# Fitting an antibody to a DUF1902 domain

A proline followed by two glycines forms a distinctive turn on the target, a DUF1902 domain-containing protein from Actinomycetes. The binder is an antibody Fv, with residues numbered sequentially along each chain rather than by an antibody scheme.

Target sequence: MSSPRPRGAPSTLIVEVDYIEPGRWIVAIDAPGGSFSTETNAASKVEAAARAAIAEVLRVVDVELVFVGFDGRPWSPSATD

Starting antibody: VH: QVQLVQSGAEVKKPGSSVKVSCKASGGSISLRIVSWVRQAPGQGLEWMGWIVPLIDSTNYAQKFQGRVIITADESSNTAYMELNSLKSEDTAVYYCAKEVRIRSDDPKKGYDDVLEIWGQGTMVTVSS VL: DIVLTQTPLSLPVSLGDQASISCRSSQSLLLSNGFTPLHWYLQKPGQSPKLLIYKVSNRASGVPDRFSGSGSGTDFTLKISRVEAEDLGVYFCSQLSYNLPGTFGAGTKLELK

The two are predicted to dock like this:
């Protein structure tokens, strides 16, 4: 069960995804007041890693995510894994 | 590097509106927050609101709710702040600011330092 | 809204002095995992503000290591180990929390004695 969205909080967050090397992906969340990041070992795990970091840092689970590569283009795990 | 250039100074009458532009060069405004901050003469900084242009997501400070409209046009790489129903206390310098992520020179790190770029400011004077 | 209270409002110094500026918030800014959206800016006369320190203690790109930030919860400090002429100006702390309006402190003017 997701937490209620705090008053004034954005309903959507941008997640920047950066492939470093096999088994290493950087997942950066752009939040008001600053950004924070986490890592994962596969493209298929990027969304779960982002949501875990958001829940830990912002204490929010009911948020929409827009994934982009470091080049700003839409990103999805099906293109690279 | 990324630069933000704002539109020129304006003199306005009470009750009118102003729209300040903030054009980015050397990088896209589409990702990360573009913030609008103002500073009345001799006073401190006051946060007005922000936009994430890619997703057209906005947030406005309560004080300005109903009077401020923040927009962006990705094709011109420009953000805008419109303030309506101007009063003399709206006389201030208006700034746009954008967070920029700088890439590491080590391709293995992927993450880089944070840089925040501010526009030069736009003086808006409201007087009869 | 979160109120940020800076002290002192004016800080006269000699070049080479150590300077210390305090920022106290009306509510804790500490989130889980230590994330704290408390930032410091310097505004020199006639210029736009410039980010110095973000998230309490991280120096922004290009900021000299004589600037350091510390603190937690509600009490935060900016220190300058050896003041140089280019450090003079007004320092602001700020916060922009995920779920609350952004705010700035009133500023601390660092000026020569």
């Amino acid at each position: 069960m997701s937490s209620p969205r705090p008053r004034g909080a954005p309903s959507t967050l941008i997640v920047e995804v950066d492939y470093i090397e096999p088994g290493r992906w950087i997942v950066a969340i752009d939040a008001p007041g600053g950004s924070f990041s986490t890592e994962t070992n596969a493209a298929s795990k990027v969304e779960a890693a982002a949501r875990a970091a958001i829940a830990e840092v912002l204490r929010v689970v009911d948020v929409e995510l827009v994934f982009v590569g470091f080049d700003g283009r839409p990103w999805s795990p099906s293109a690279t894994d | 590097q990324v630069q933000l250039v704002q539109s020129g100074a304006e003199v306005k009458k009470p009750g009118s509106s102003v729209k300040v532009s903030c054009k980015a060069s050397g990088g896209s405004i589409s990702l990360r927050i573009v913030s609008w901050v103002r500073q009345a003469p001799g006073q401190g900084l006051e946060w007005m609101g922000w936009i994430v242009p890619l997703i057209d997501s906005t947030n406005y400070a309560q004080k300005f709710q109903g009077r401020v409209i923040i927009t962006a046009d990705e094709s011109s790489n420009t953000a805008y702040m419109e303030l309506n129903s101007l009063k003399s206390e709206d006389t201030a310098v208006y700034y746009c600011a954008k967070e920029v992520r700088i890439r590491s020179d080590d391709p293995k790190k992927g993450y880089d330092d944070v840089l925040e770029i501010w526009g030069q400011g736009t003086m808006v004077t409201v007087s009869s | 809204d979160i109120v940020l209270t800076q002290t002192p409002l004016s800080l006269p110094v000699s070049l080479g002095d150590q300077a210390s500026i305090s920022c106290r918030s009306s509510q804790s800014l500490l989130l889980s995992n230590g994330f704290t959206p408390l930032h410091w800016y310097l505004q020199k006369p006639g210029q736009s503000p410039k980010l110095l320190i973000y998230k309490v203690s991280n120096r922004a790109s290009g900021v000299p290591d004589r600037f350091s930030g510390s603190g937690s919860g509600t009490d935060f400090t900016l220190k300058i180990s050896r003041v140089e002429a280019e450090d003079l100006g007004v320092y602001f702390c700020s916060q922009l929390s995920y779920n609350l309006p952004g705010t700035f402190g009133a500023g601390t003017k660092l000026e020569l004695k």

All structures and outcomes here are computed predictions, untested in the laboratory. Each mutant is compared with the parent, the best design up to that point, and mutations carry forward only when the mutant replaces it.

## Methionine in place of heavy Glu99, glutamate in place of heavy Asp113, glutamine in place of light Tyr98

Q: Heavy Glu99 grazes target Ser35, and heavy Asp113 has no steady contact. Light Tyr98 rests against target Ala9, Pro10, Pro32, Leu58 and Val60 and hydrogen-bonds to the Pro10 backbone. What happens when all three change?

A: Predicted affinity decreases sharply, and no reliable pose emerges. The tyrosine has the most to lose, but this mutant cannot separate the mutations.

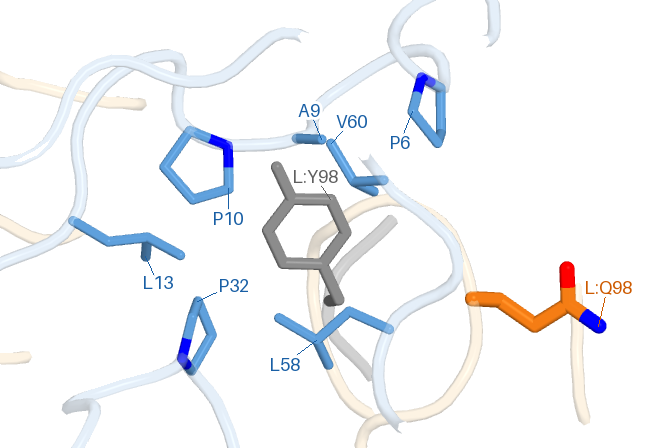
Glutamine in place of light Tyr98, overlaid on the parent's pose near target Pro10, Pro32 and Leu58, with the old side chain gray, the new one orange and the target blue. Each close-up shows one of several predicted models, with close polar atoms joined by dashes; the discussion ignores those that don't recur across predictions.

## Glutamine in place of heavy Arg32, aspartate in place of heavy Pro107, histidine in place of heavy Lys108

Q: Heavy Arg32 forms salt bridges with target Glu16 and Asp30, while heavy Pro107 brushes target Ile20. Heavy Lys108 pairs with target Glu21, and its backbone hydrogen-bonds to target Arg24. How does this combination fare?

A: It is a far poorer predicted binder, with an uncertain pose. Removing positive charge and adding negative charge plausibly suits this acidic surface badly.

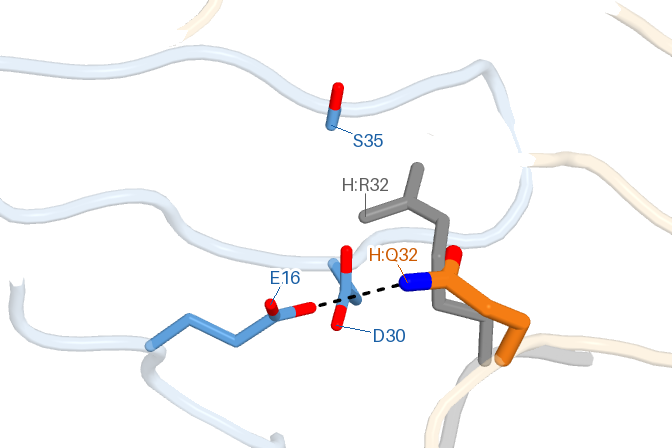
Glutamine in place of heavy Arg32, beside target Glu16, Asp30 and Ser35.

## Glutamine in place of light Tyr98

Q: What does this mutation do alone, where the tyrosine lies among target Pro10, Pro32, Leu58 and Val60?

A: It is predicted to be very harmful, leaving no dependable pose. It is therefore enough to account for the first mutant's decline. Glutamine can hydrogen-bond, but probably cannot match a flat ring's fit against prolines and aliphatic side chains.

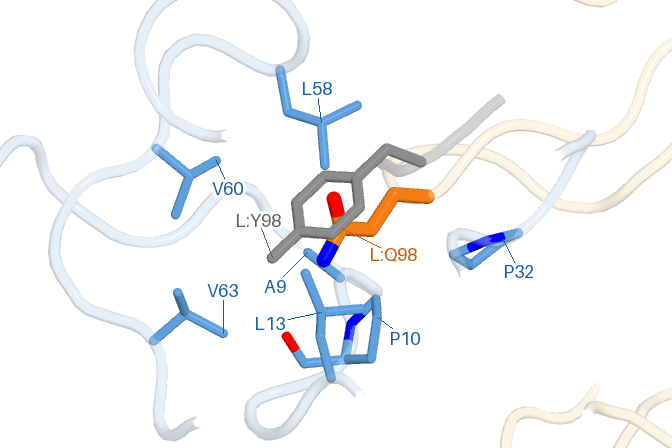
Glutamine in place of light Tyr98, overlaid on the parent's pose among target Pro10, Pro32, Leu58 and Val60.

## Aspartate in place of light Tyr98

Q: How does a short, acidic side chain do in the same nonpolar niche?

A: Predicted affinity decreases, and the pose is again unresolved. Both replacements point to a need for the ring's nonpolar bulk. The contacts do not explain why aspartate costs less than glutamine.

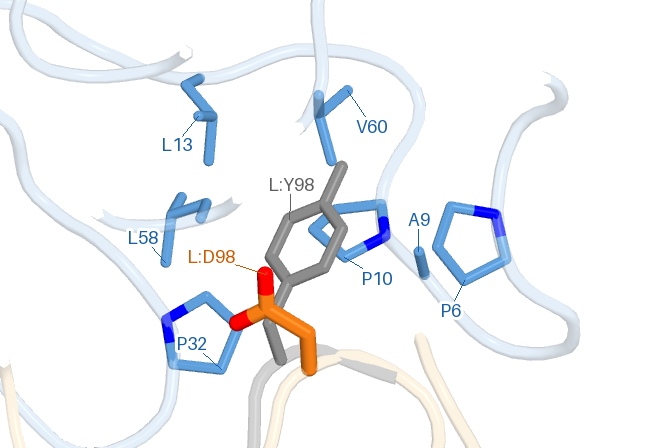
Aspartate in place of light Tyr98, overlaid on the parent's pose near target Pro10, Pro32 and Leu58.

## Lysine in place of light Leu31

Q: Light Leu31 only skims target Val57. Does a positive charge here matter?

A: The mutation is predicted to be harmless but no real help, so the parent stays. Lysine skims the same valine, and light Asn99 picks up contact with target Ala9. Neither leucine nor lysine seems to engage enough to matter.

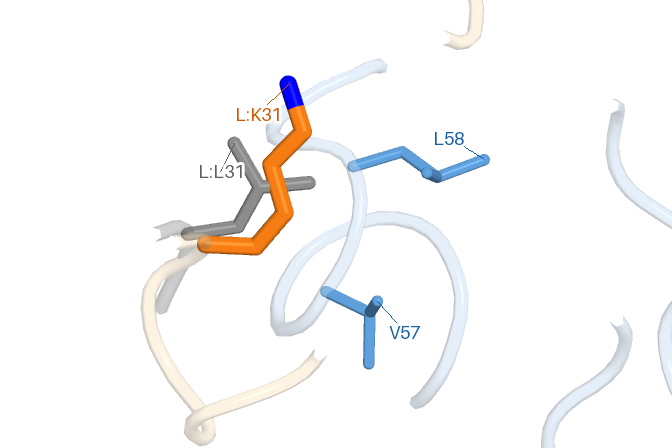
Lysine in place of light Leu31, near target Val57 and Leu58.

## Valine in place of heavy Leu31, glutamine in place of heavy Tyr111, alanine in place of light Asn99

Q: Heavy Leu31 lies against target Ile14, Val68 and Gly72, heavy Tyr111 has no stable partner, and light Asn99 touches target Pro6. What comes of shrinking all three?

A: The mutant is a poorer predicted binder and cannot be placed with confidence. Valine may fall short of the hydrophobic patch that leucine reaches, though the other mutations could contribute.

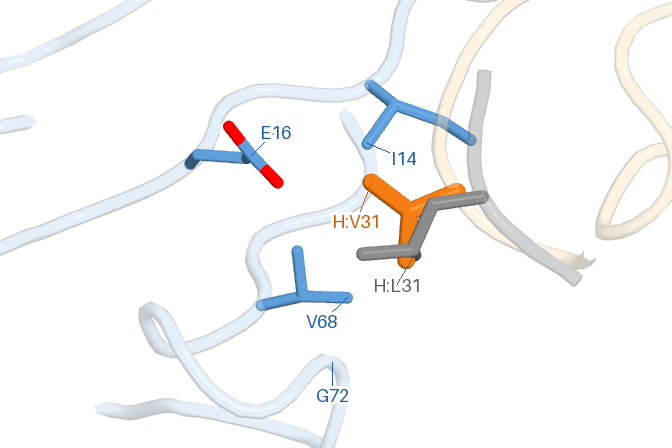
Valine in place of heavy Leu31, near target Ile14, Val68 and Gly72.

## Valine in place of heavy Leu31, asparagine in place of heavy Ile55, aspartate in place of light Asn33

Q: Heavy Leu31 shares target Ile14 with heavy Ile55, which also covers target Thr12 and Val66. Light Asn33 just reaches target Glu56 and Val57. What does this set do?

A: Predicted affinity decreases steeply, with no settled pose. The heavy mutations may weaken hydrophobic packing around target Ile14, while the aspartate may repel target Glu56.

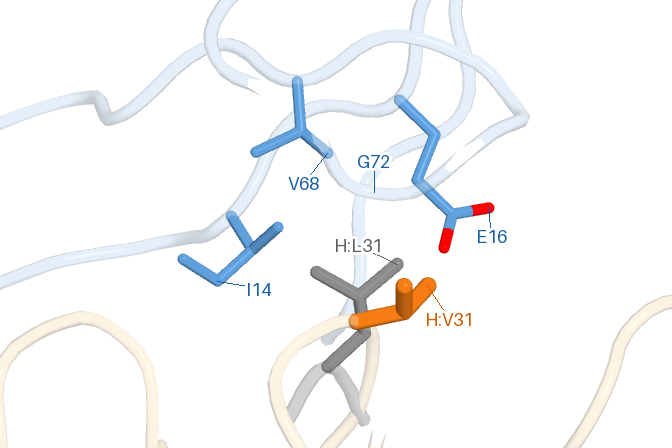
Valine in place of heavy Leu31, beside target Ile14, Glu16 and Val68.

## Asparagine in place of light Leu96

Q: Light Leu96 sits against target Pro32 and Gly33, with a backbone-to-backbone hydrogen bond to the glycine. Can a similarly sized polar residue serve?

A: The mutation is predicted to be harmful, and the pose becomes doubtful. Asparagine has the same backbone groups, so the likely loss is leucine's nonpolar cover over the turn.

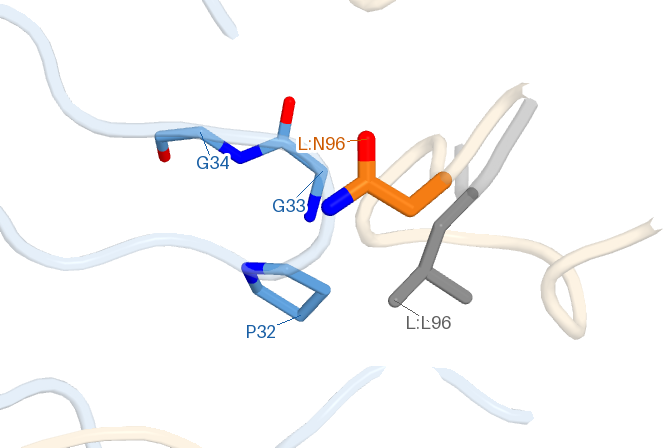
Asparagine in place of light Leu96, overlaid on the parent's pose at target Pro32, Gly33 and Gly34.

## Glycine in place of light Ser32

Q: Light Ser32 hydrogen-bonds to target Arg59. What follows from removing its side chain?

A: Predicted affinity increases, and this mutant becomes the parent. The glycine backbone now hydrogen-bonds to the backbone of target Val57. Glycine's small size and flexibility probably let the loop settle against the end of the target helix.

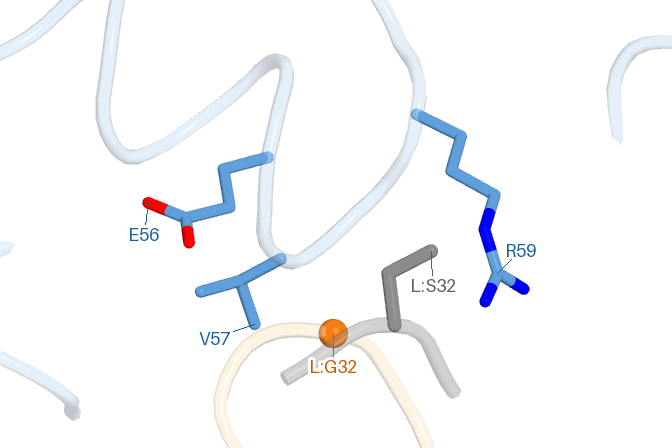
Glycine in place of light Ser32, near target Glu56, Val57 and Arg59.

## Serine in place of heavy Leu31, phenylalanine in place of heavy Leu54, arginine in place of light Phe35

Q: Both heavy leucines contact target Ile14, and heavy Leu31 also meets target Val68. Light Phe35 lies across target Gly34, Phe36 and Val57. How are these mutations received?

A: Together they are predicted to be strongly harmful, and no convincing pose is found. Serine and arginine bring polar groups to nonpolar surfaces, and phenylalanine may crowd its spot. Their individual shares are unknown.

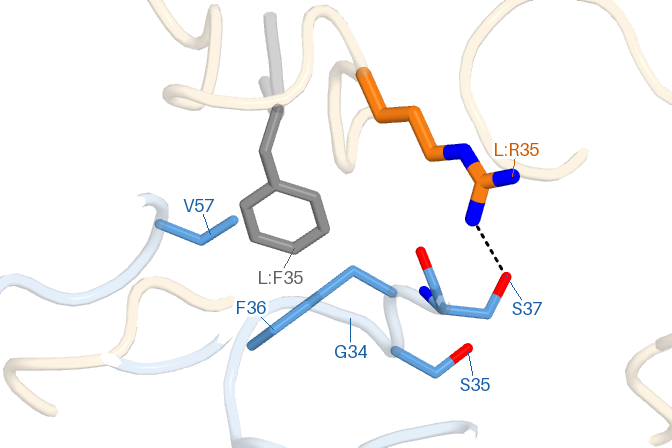
Arginine in place of light Phe35, near target Gly34, Phe36 and Val57.

## Proline in place of heavy Arg32, isoleucine in place of heavy Arg101, leucine in place of heavy Tyr111

Q: In the current parent, both heavy arginines form salt bridges with target Glu16 and Asp30, and heavy Tyr111 rests on target Ala28 and Phe70. What if all become aliphatic?

A: The result is a much poorer predicted binder with no trustworthy pose. The target's acids probably miss their positive partners, although proline could also distort the loop.

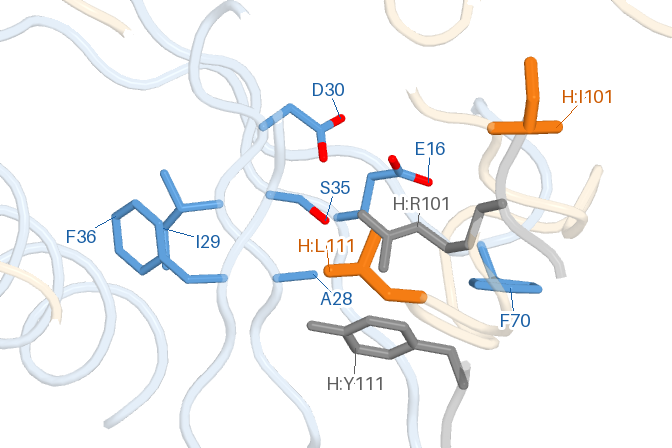
Isoleucine in place of heavy Arg101 and leucine in place of heavy Tyr111, overlaid on the parent's pose near target Glu16, Ala28, Asp30 and Phe70.

## Threonine in place of light Pro37

Q: Light Pro37 makes no lasting contact in this parent. Does replacing it have any effect?

A: The mutation is predicted to be helpful and joins the glycine in a new parent. Threonine nestles against target Gly33, and light Phe35 extends its contacts to target Ala31, Ser35 and Leu58. Releasing proline's backbone constraint may let the neighboring ring seat more fully.

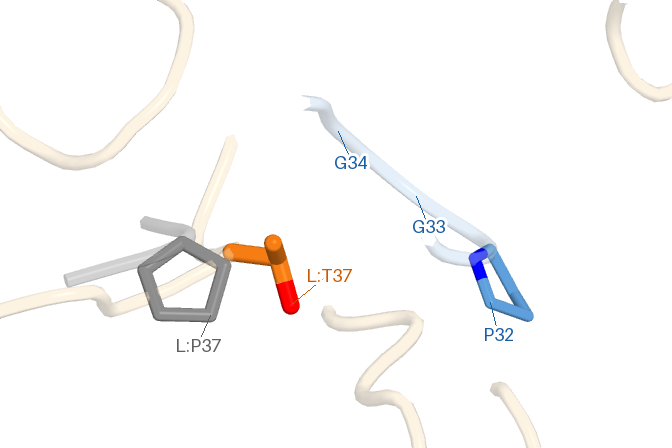
Threonine in place of light Pro37, beside target Pro32, Gly33 and Gly34.

## Tyrosine in place of heavy Arg32

Q: Heavy Arg32 pairs with target Glu16 and Asp30. Can a large, neutral hydrogen-bond donor do that job?

A: Predicted affinity decreases greatly. Tyrosine hydrogen-bonds to target Glu16 and leans on Asp30, but the salt bridges are gone. Heavy Leu31 also loses target Ile14, and light Phe35 loses target Ala31. Charge appears important here, consistent with the mutants carrying glutamine or proline at this position.

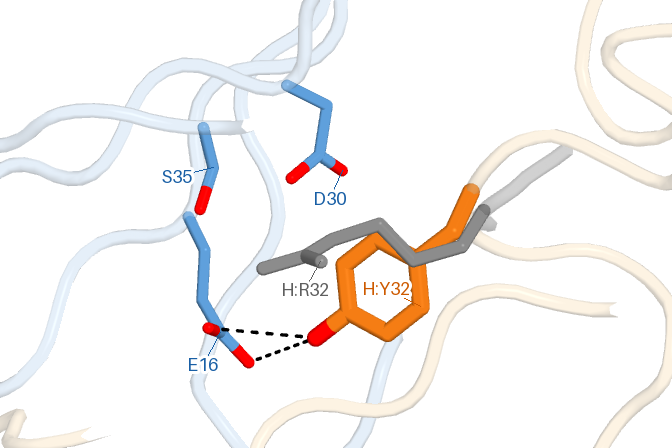
Tyrosine in place of heavy Arg32, near target Glu16, Asp30 and Ser35.

## Tyrosine in place of light Phe35

Q: Light Phe35 now touches target Ala31, Gly34, Ser35, Phe36, Val57 and Leu58. What does an added hydroxyl do?

A: Predicted affinity is essentially unchanged, and phenylalanine stays. Tyrosine hydrogen-bonds to the target Gly34 backbone but gives up packing on Ala31 and Ser35, while heavy Arg101 loses its salt bridge to target Asp30. The gain and losses may cancel.

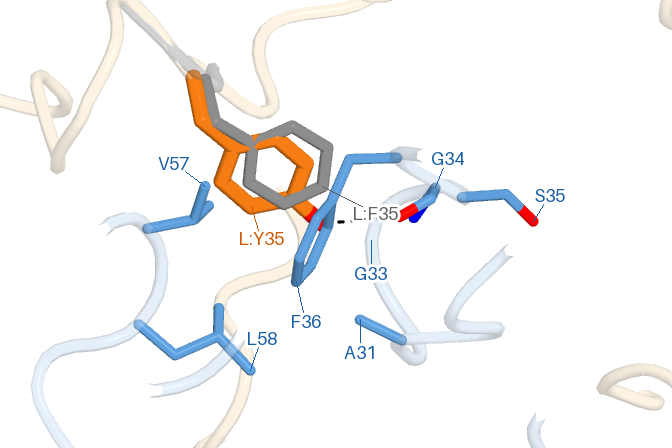
Tyrosine in place of light Phe35, among target Gly34, Phe36, Val57 and Leu58.

## Methionine in place of heavy Asn59, arginine in place of heavy Lys108, tyrosine in place of light Leu31

Q: Heavy Asn59 hydrogen-bonds to the target Gly8 backbone, heavy Lys108 engages target Glu21 and Arg24, and light Leu31 grazes target Val57, Leu58 and Arg59. What is the net effect?

A: This mutant is a better predicted binder, and all three mutations carry forward. Methionine only brushes target Gly8 and arginine finds no steady partner. Tyrosine, however, packs against target Val57 and Leu58, and heavy Glu99 gains contact with target Gly33. The ring may outweigh the lost polar bonds, but no mutant isolates it.

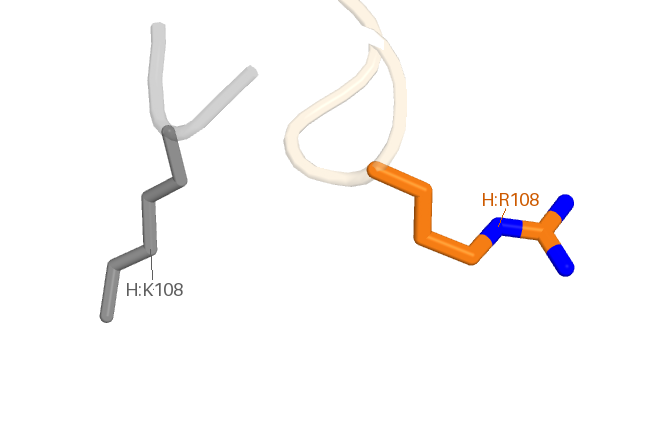
Arginine in place of heavy Lys108, with the old binder overlaid on the new pose and no target residue near enough to draw.

## Threonine in place of light Lys55

Q: Light Lys55 hydrogen-bonds to the backbone of target Ser35. How does a shorter side chain fare?

A: The mutation is predicted to be very harmful. Threonine makes no steady contact, and the pose shifts. Heavy Arg32 trades target Asp30 for Glu16, heavy Trp50 leaves target Pro10, and heavy Asp113 comes close to the like-charged target Asp30. A new hydrogen bond from the heavy Gly110 backbone to target Ser37 does not compensate. Lysine's long reach probably helps hold the antibody in register.

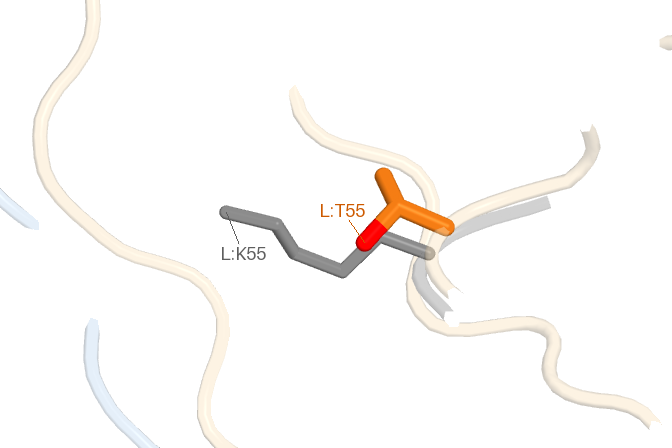
Threonine in place of light Lys55, with the old binder overlaid on the new pose and no target residue close enough to show.

## Tyrosine in place of light Phe35, beside light Tyr31

Q: Light Phe35 still spans the target's turn and helix, now sharing target Val57 and Leu58 with light Tyr31. Does the hydroxyl behave differently here?

A: The mutation is predicted to be neutral again and is not kept. The bond to the target Gly34 backbone returns, with the same reduced packing. Heavy Leu31 gains target Glu16 and light Lys55 gains target Gly34, but light Tyr98 loses its hydrogen bond to target Pro10. Either ring seems adequate.

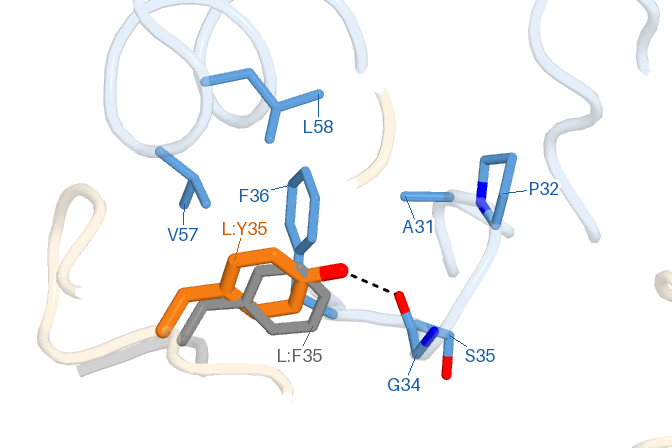
Tyrosine in place of light Phe35, near target Gly34, Phe36, Val57 and Leu58.

## The resulting design

The best design has glycine in place of light Ser32, threonine in place of light Pro37, tyrosine in place of light Leu31, methionine in place of heavy Asn59 and arginine in place of heavy Lys108. It is a far better predicted binder than the start, with a confidently modelled interface.

Final antibody: VH: QVQLVQSGAEVKKPGSSVKVSCKASGGSISLRIVSWVRQAPGQGLEWMGWIVPLIDSTMYAQKFQGRVIITADESSNTAYMELNSLKSEDTAVYYCAKEVRIRSDDPRKGYDDVLEIWGQGTMVTVSS VL: DIVLTQTPLSLPVSLGDQASISCRSSQSLLYGNGFTTLHWYLQKPGQSPKLLIYKVSNRASGVPDRFSGSGSGTDFTLKISRVEAEDLGVYFCSQLSYNLPGTFGAGTKLELK

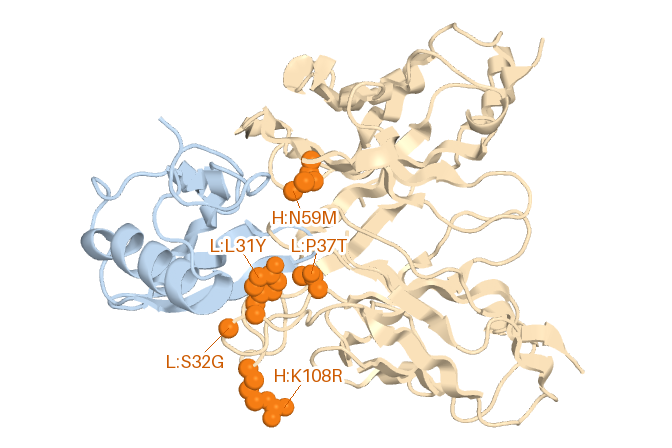
The whole final complex, with the target pale blue, the antibody pale orange and the side chains that differ from the start as orange spheres.

## What this target wants

The predictions favor nonpolar cover around the target's Pro32 turn, from light Leu96, heavy Ile33 and heavy Trp50. They favor aromatic rings nearby: light Tyr98 against target Pro10, Leu58 and Val60, and phenylalanine or tyrosine at light 35 against target Phe36 and Val57. Light Gly32 and Thr37 appear to help that loop fit, with light Tyr31 resting on the helix.

They also favor positive charge facing target Glu16 and Asp30, supplied by heavy Arg32 and Arg101, and a long donor, light Lys55, reaching the target Ser35 backbone. Aliphatic heavy Leu31, Val52, Leu54 and Ile55 cover target Ile14. The evidence for that cluster and for heavy Arg101 comes only from contacts and combined mutations.

The changes to avoid, by these predictions, are small or polar replacements in the nonpolar patches, neutralizing heavy Arg32 and shortening light Lys55. An added hydrogen bond is not expected to help if it costs packing or a salt bridge.